User: The target is a putative endonuclease from Bacteroidota, possibly one domain of it: MKLFYVYIVECSDKSYYTGFTSNLDKRIVEHNVGTHDNAYTLKRRPVILKWTEQFTDLNPAIAVEKQIKGWSHKKKRHL
The starting antibody Fv, with VH and VL each numbered sequentially: VH: EVQLVESGGGLVQPGGSLRLSCAASGFSVRYYGIHWVRQAPGKGLEWVAEFSRIPSVIYYADSVKGRFTISADTSKNTAYLQMNSLRAEDTAVYYCARIGPSDGVVEIGDEFLYWGQGTLVTVSS VL: DIQMTQSPSSLSASVGDRVTITCRASQSIDHYLAWYQQKPGKAPKLLIYSASTLQSGVPSRFSGSRSGTDFTLTISSLQPEDFATYYCQQGDDPPLTFGQGTKVEIK

Backbone model:
Amino acid sequence: MKLFYVYIVECSDKSYYTGFTSNLDKRIVEHNVGTHDNAYTLKRRPVILKWTEQFTDLNPAIAVEKQIKGWSHKKKRHL
Amino acid sequence: EVQLVESGGGLVQPGGSLRLSCAASGFSVRYYGIHWVRQAPGKGLEWVAEFSRIPSVIYYADSVKGRFTISADTSKNTAYLQMNSLRAEDTAVYYCARIGPSDGVVEIGDEFLYWGQGTLVTVSS
Amino acid sequence: DIQMTQSPSSLSASVGDRVTITCRASQSIDHYLAWYQQKPGKAPKLLIYSASTLQSGVPSRFSGSRSGTDFTLTISSLQPEDFATYYCQQGDDPPLTFGQGTKVEIK
């Protein structure tokens, strides 16, 4: 069974980043190592996982990720 | 497309109980929070409660805390408001509501695009 | 808790008038302010969200603005269908709170 993860990290500047991945542990390591040159989180390391939800279906995960990206910082902190 | 339909309103005596339902279609209550907002006859709008599974959140207005319980059944795509120890001041039209979709540009708060038609609760001797 | 003070509580206006309704928040709510229109026997209708963003399908004569904790709904040229009650609502922090409403009546 393939799992999909929507997640929120808190960045070093107290901003929040919402993402989507099939391998959460690997993705968090990639953020903190700085694997991707254009990542929002690159200059805002370290990042801390604040929330995640797993899904068995891709389409609900994408819809939830899109909705959460529009949340305020205050709402994200209630996670 | 997105629709919310309230039911379960009626006449009840002070101290009584009533359960309201908010049947949702066009989205899943698992992924979107449901709010209850009420309006006493001839009066303004008052937020009552919020239930969300993602994020896992339950909030109540002080006026109902301890007496009302909000919940949801994802298999029926329905939220509920269990109202106990009802008082005359709980007489109102009860709406369920949901926030609008994100456009990805403007951060949004809990600002309600979708509303049901409302269900009337009358608490009277 | 955040109090929303809305004014005026009612006003009379003629078709074509410019109408201005204000809300003041008791503390910062950033831009998380909604404006609703409500007609008798109907649910509220979202007009403006995020203080100044016009909801899809809402006529462009409606606009919202913010100055600090003061928020304004403006109807640039009042139409017959705009006679209704208007509410502001902060969506920043629970308990969510509404202004007391402004009834706009025909003069």
Every structure and outcome here is computed, not measured: binding effects are predicted by scoring interfaces that a model has built. The first design makes two swaps, VH tyrosine 31 to valine in CDR-H1 and VL tyrosine 32 to serine in CDR-L1. What do the old residues touch, and what follows?

Model: VH Tyr31 lies against the target's Phe55, Pro60 and Val64, while VL Tyr32 rests on its Ser72. With both swapped, the modelled interface deteriorates, and the starting design remains the running best. The new residues aren't placed reliably, so no new contacts can be read. Losing two aromatic rings at once is a likely reason, but the pair can't be separated.

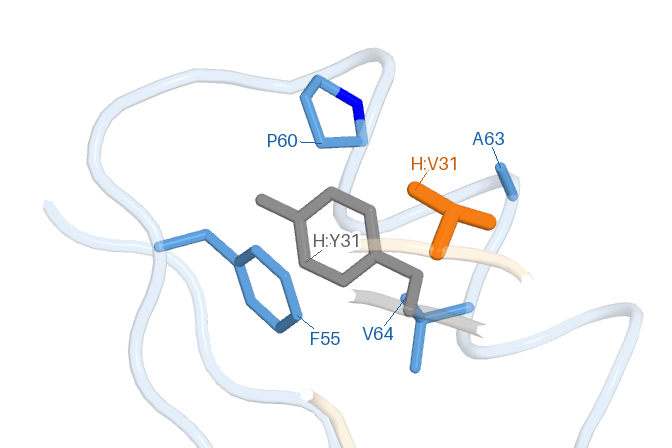
VH tyrosine 31 to valine, old side chain gray and new one orange, near the target's Phe55, Pro60, Ala63 and Val64 in blue. The close-ups each come from a single predicted structure, whose polar contacts are dashed; a bond that most other predictions lack is treated as absent in the text.

User: Next come three VH swaps: tyrosine 59 to glycine in CDR-H2, and glycine 100 to histidine and isoleucine 108 to leucine in CDR-H3.

Model: Tyr59 hydrogen-bonds to the target's His78. Gly100 bonds through its backbone to Gln67, and Ile108 pairs backbone to backbone with Gly70. The modelled interface holds about level, so the running best stays. Gly59 and His100 find no lasting contact, but Leu108 keeps the Gly70 pairing. That surviving bond may help explain why so little changes.

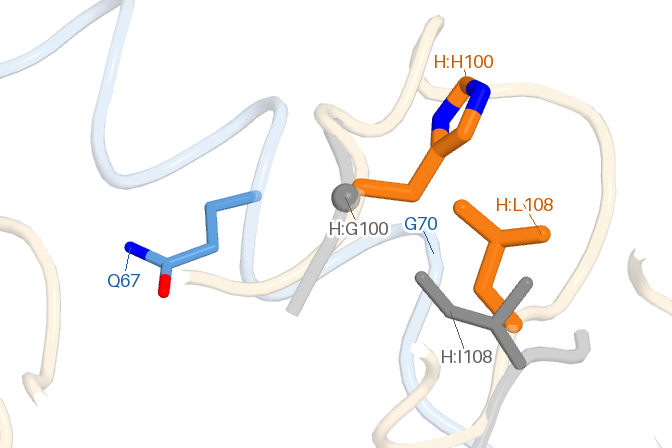
VH isoleucine 108 to leucine and glycine 100 to histidine, with the target's Gln67 and Gly70.

User: What about three swaps in CDR-H3 of VH: glutamate 107 to tyrosine, isoleucine 108 to threonine and aspartate 110 to tyrosine?

Model: Here Glu107 rests on the target's Ser72, Ile108 has its backbone pairing with Gly70, and Asp110 forms a salt bridge with Lys75. The modelled interface deteriorates, and these swaps are dropped. None of the three new residues has a dependable position. Removing Asp110's negative charge from beside a lysine probably hurts, though its share can't be isolated.

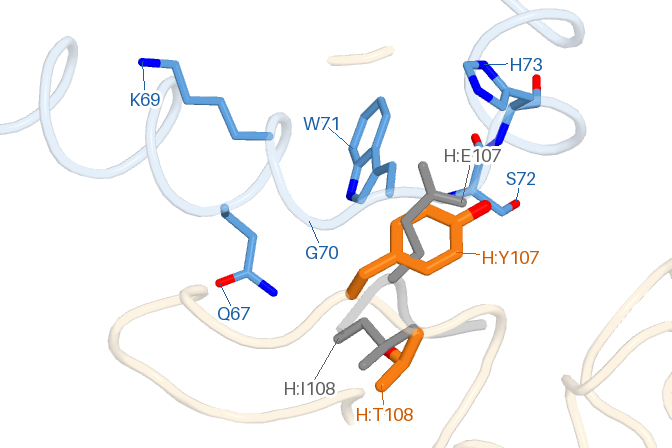
VH glutamate 107 to tyrosine and isoleucine 108 to threonine, laid onto the earlier design's pose, with the target's Gln67, Lys69, Gly70, Trp71, Ser72 and His73.

User: Now VH glutamate 107 to arginine, together with VL proline 94 to tyrosine in CDR-L3.

Model: Glu107 still rests on the target's Ser72; VL Pro94 has no lasting contact. This time the modelled interface improves, and the design becomes the running best. Arg107 only grazes Gly70, whereas Tyr94 lies against Lys75 and His78. The broad tyrosine ring may supply useful new surface, but the two swaps arrive together.

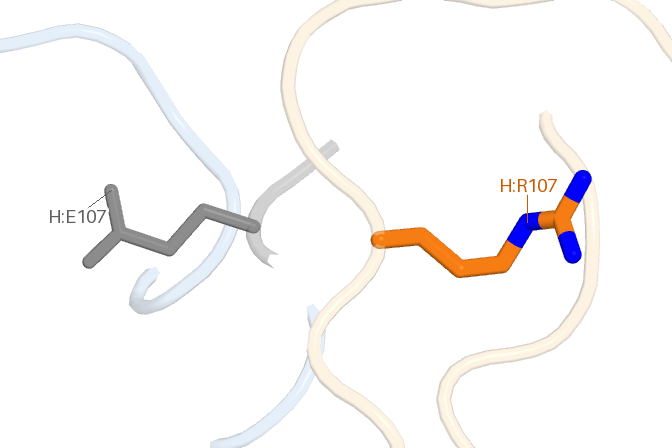
VH glutamate 107 to arginine, with the old binder laid onto the new pose and no target residue close enough to be drawn.

User: Two neighbors in CDR-H2 of VH change next: isoleucine 54 to phenylalanine and proline 55 to valine.

Model: Ile54 packs against the target's Glu53 and Phe55. Pro55 sits among Trp51, Ile68, Trp71 and Leu79. The modelled interface deteriorates, so both originals stay. Phe54 actually gains neighbors, reaching Trp51, Val64, Ile68 and Trp71, and its backbone bonds to Trp51. It leaves Glu53 and Phe55, however, and Val55 loses Ile68. The contact list alone doesn't explain the result.

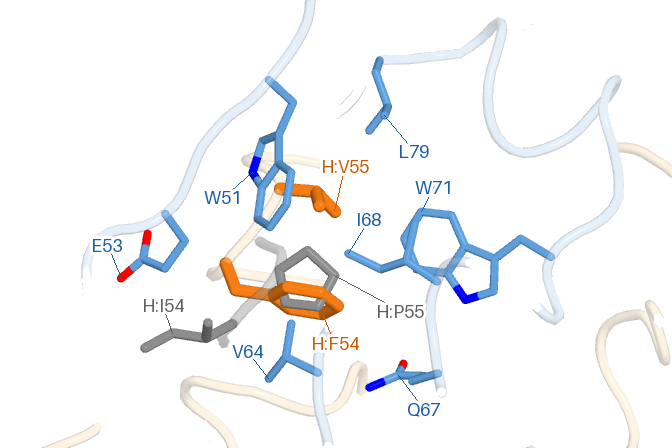
VH isoleucine 54 to phenylalanine and proline 55 to valine, with the target's Trp51, Glu53, Val64, Gln67, Ile68, Trp71 and Leu79.

User: And VH tyrosine 31 to glutamate with proline 55 to serine?

Model: In the running best, Tyr31 lies on the target's Phe55, Pro60 and Val64, and its backbone bonds to Gln67. Pro55 keeps its four greasy neighbors. The modelled interface deteriorates sharply, and neither swap is kept. The model gives no trustworthy position for either new residue. Placing a charge and a small polar group against largely greasy surface is a plausible cause.

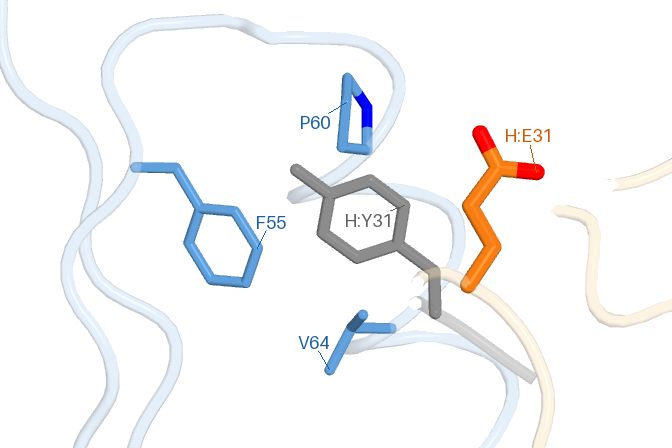
VH tyrosine 31 to glutamate, laid onto the earlier design's pose, with the target's Phe55, Pro60 and Val64.

User: Suppose tyrosine 31 to proline is the only swap in VH.

Model: The same tyrosine contacts are at stake: the target's Phe55, Pro60 and Val64, plus the backbone bond to Gln67. Again there is a sharp deterioration in the modelled interface, and Tyr31 stays. Pro31 can't be placed with confidence. Because nothing else changes, this result belongs to position 31. Proline is greasy but lacks the aromatic ring, which probably matters here.

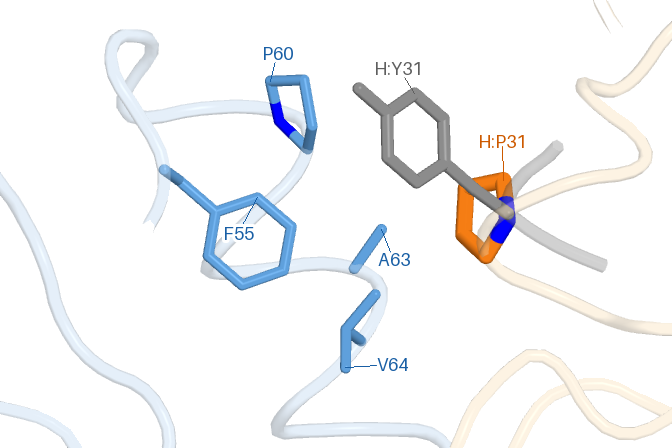
VH tyrosine 31 to proline, with the target's Phe55, Pro60, Ala63 and Val64.

User: Then VH isoleucine 54 to tyrosine, VH glycine 104 to glutamate in CDR-H3, and VL tyrosine 94 to methionine.

Model: Ile54 touches the target's Glu53 and Phe55, Gly104 just brushes Lys66, and VL Tyr94 covers Lys75 and His78. The modelled interface is essentially unchanged, and the running best stands. Tyr54 keeps both old contacts and adds Val64. Glu104 settles on nothing, and Met94 keeps Lys75 but loses His78. Small gains and losses may be cancelling out.

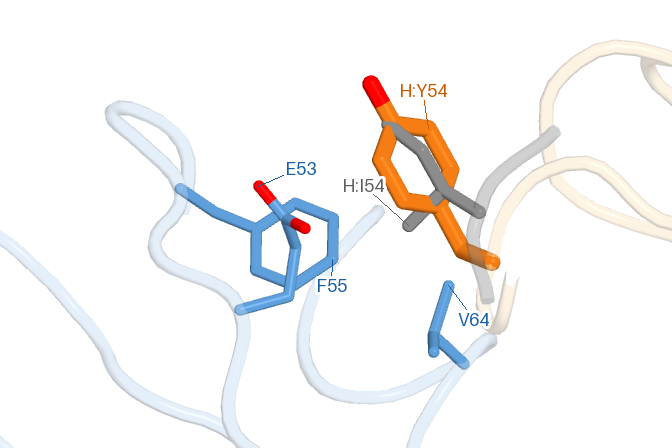
VH isoleucine 54 to tyrosine, with the target's Glu53, Phe55 and Val64.

User: Back to CDR-H3 of VH, with serine 102 to threonine and valine 106 to tyrosine.

Model: Ser102 rests on the target's Lys66, and Val106 makes only slight contact with Gly70. The modelled interface improves, and both swaps are carried forward. Thr102 now touches Gln67 as well as Lys66. Tyr106 lies along Lys66 and Lys69 and pairs backbone to backbone with Gly70. The larger side chains probably cover more of the target, though credit can't be divided between them.

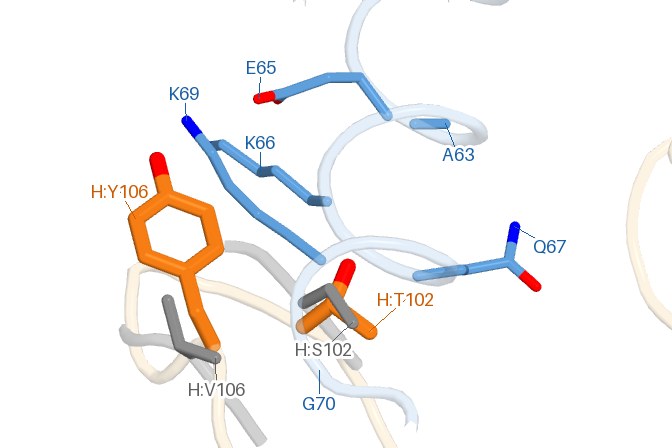
VH serine 102 to threonine and valine 106 to tyrosine, with the target's Ala63, Glu65, Lys66, Gln67, Lys69 and Gly70.

User: What if VH isoleucine 54 becomes glutamate and VL aspartate 93, in CDR-L3, also becomes glutamate?

Model: Ile54 has the target's Glu53 and Phe55 beside it. VL Asp93 packs on Lys74 and hydrogen-bonds to His78. The modelled interface deteriorates greatly, so both originals remain. Neither glutamate has a reliable position. At 54, a negative charge near the target's own Glu53 is probably unwelcome, but the swap at 93 may contribute too.

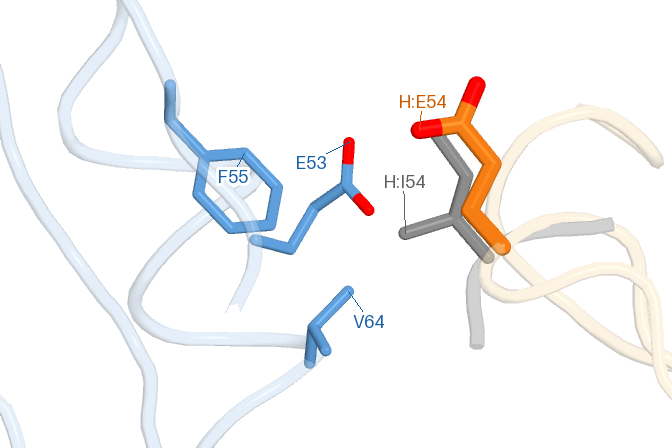
VH isoleucine 54 to glutamate, laid onto the earlier design's pose, with the target's Glu53, Phe55 and Val64.

User: Three more in CDR-H3 of VH: valine 105 to proline, arginine 107 to glutamate and isoleucine 108 to threonine.

Model: Val105 has no steady partner, Arg107 only skims the target's Gly70, and Ile108 lightly meets Gln67, Gly70 and Trp71. The modelled interface improves, making this the running best. Glu107 packs on Trp71 and forms a salt bridge with Lys76, while Thr108 pairs backbone to backbone with Gly70. Pro105 still touches nothing lasting. Opposite charges at Glu107 and Lys76 offer a likely reason, but not an isolated one.

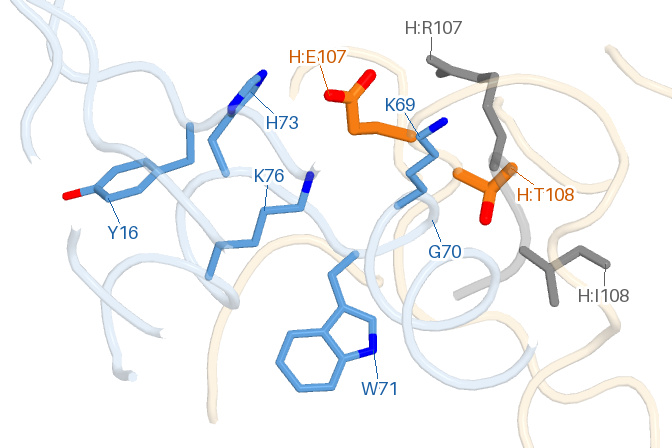
VH arginine 107 to glutamate and isoleucine 108 to threonine, with the target's Tyr16, Lys69, Gly70, Trp71, His73 and Lys76.

User: Now VL aspartate 93 to alanine, alone.

Model: Asp93 is still packed on the target's Lys74 and hydrogen-bonded to His78. The modelled interface deteriorates sharply, and Asp93 is retained. Ala93 merely grazes Lys74 and has no bond to His78. Alanine's small, uncharged side chain probably can't replace what the acid provides, and here no other swap clouds the comparison.

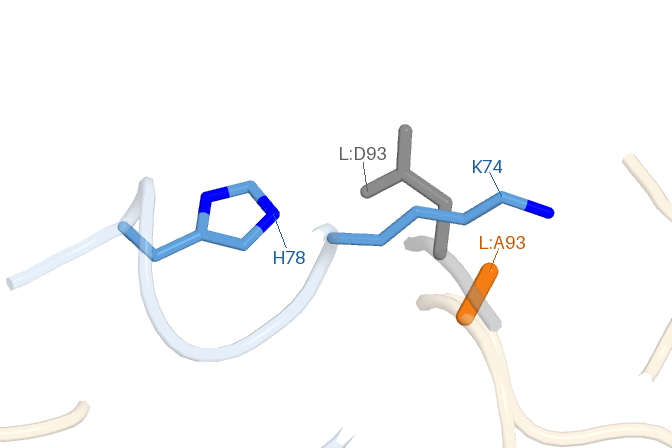
VL aspartate 93 to alanine, with the target's Lys74 and His78.

User: And VH proline 55 to leucine, also alone?

Model: Pro55 sits against the target's Trp51, Ile68, Trp71 and Leu79. There is another steep deterioration in the modelled interface, so proline stays. Leu55 keeps the first three neighbors but loses Leu79. Elsewhere, VH Glu50 loses its salt bridge with Lys75. Leucine is greasy too, so greasiness alone doesn't seem to be enough; its different size and shape may disturb the fit.

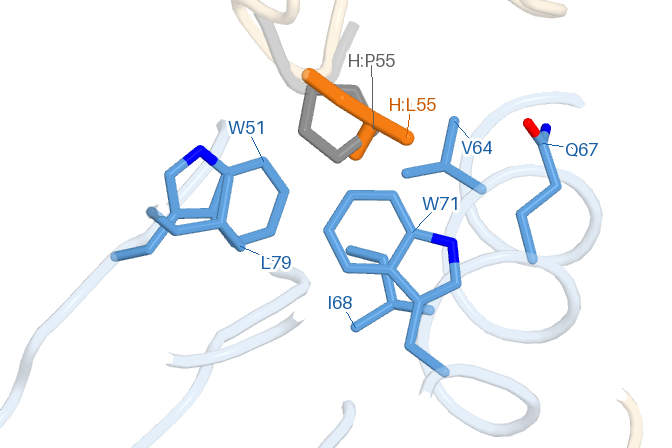
VH proline 55 to leucine, with the target's Trp51, Val64, Gln67, Ile68, Trp71 and Leu79.

User: Next, a single swap in CDR-H3 of VH: proline 101 to valine.

Model: Pro101 has no lasting contact with the target. The modelled interface improves, and Val101 joins the running best. It packs on Lys66 and Gln67, although VH Tyr32 gives up its own contact with Gln67 and Thr102 its bond to the backbone of Lys66. The new side-chain packing probably outweighs those losses.

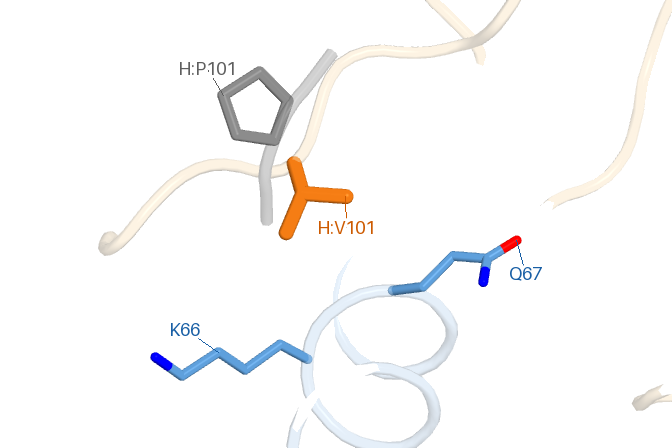
VH proline 101 to valine, with the target's Lys66 and Gln67.

User: What about VH glycine 33 to methionine in CDR-H1 with VL aspartate 93 to asparagine?

Model: Gly33 scarcely meets the target's Gln67, while VL Asp93 holds Lys74 and His78. The modelled interface deteriorates, and neither swap is adopted. Met33 packs on Trp71 and Lys75, with a backbone bond to Gln67, and Asn93 keeps both of the old contacts. The contacts therefore don't account for the drop. Asparagine's missing negative charge near Lys74 may matter, but Met33 could equally be responsible.

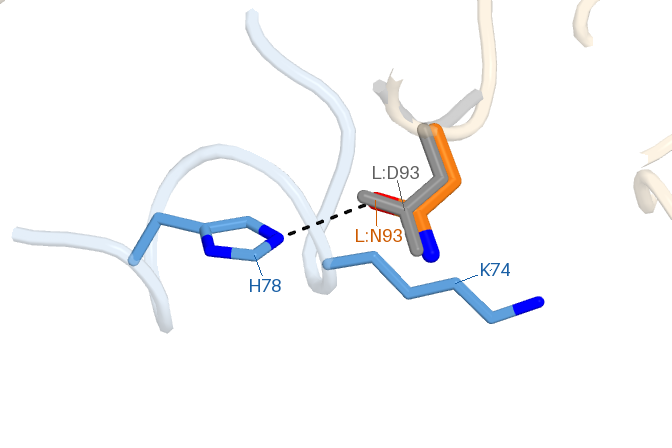
VL aspartate 93 to asparagine, with the target's Lys74 and His78.

User: Which design is best overall?

Model: The one that gained VH Val101. Its modelled interface is greatly improved over the start. It carries VH Val101, Thr102, Pro105, Tyr106 and Thr108, plus VL Tyr94; VH position 107 is back to its original glutamate.
Final sequences: VH: EVQLVESGGGLVQPGGSLRLSCAASGFSVRYYGIHWVRQAPGKGLEWVAEFSRIPSVIYYADSVKGRFTISADTSKNTAYLQMNSLRAEDTAVYYCARIGVTDGPYETGDEFLYWGQGTLVTVSS VL: DIQMTQSPSSLSASVGDRVTITCRASQSIDHYLAWYQQKPGKAPKLLIYSASTLQSGVPSRFSGSRSGTDFTLTISSLQPEDFATYYCQQGDDYPLTFGQGTKVEIK

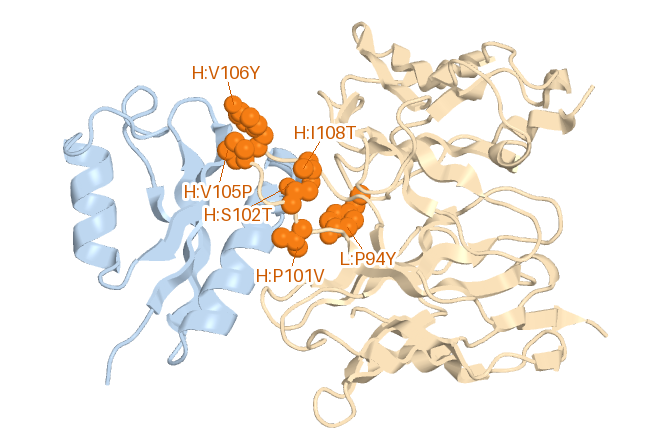
The whole final complex, target pale blue and binder pale orange, with the side chains that differ from the start as orange spheres.

User: So what does this target want from a binder?

Model: The predictions favor an aromatic side chain at VH 31, against the target's Phe55, Pro60 and Val64. Proline fails there alone, and valine and glutamate fail in company. They also favor keeping proline at VH 55, among Trp51, Ile68, Trp71 and Leu79: leucine alone is much worse, and the designs with valine or serine also lose ground. At VH 54, isoleucine suits the site and tyrosine seems tolerable, while a negative charge near Glu53 looks risky.

The target's lysine-rich stretch, Lys74 to Lys76, calls for acids. VH Glu50, Glu107 and Asp110 and VL Asp92 all form salt bridges there in the final model. VL Asp93 is best left alone: alanine by itself is costly, and the designs with glutamate or asparagine also fall back. The case for Glu107 is less firm, since arginine there also appears in an improved design.

In CDR-H3, side chains that cover Lys66 and Gln67 look useful. Val101 earns that on its own; Thr102 and Tyr106 share their credit. Backbone pairing with Gly70 recurs in the better designs, but Thr108 appears in both a losing and a winning trio, so its value depends on its company. VL Tyr94 adds packing on Lys75 and His78, though methionine may serve nearly as well.

What to avoid, then, is charge against the greasy patch, loss of acids facing the lysines, and the assumption that more contacts always mean a better predicted interface.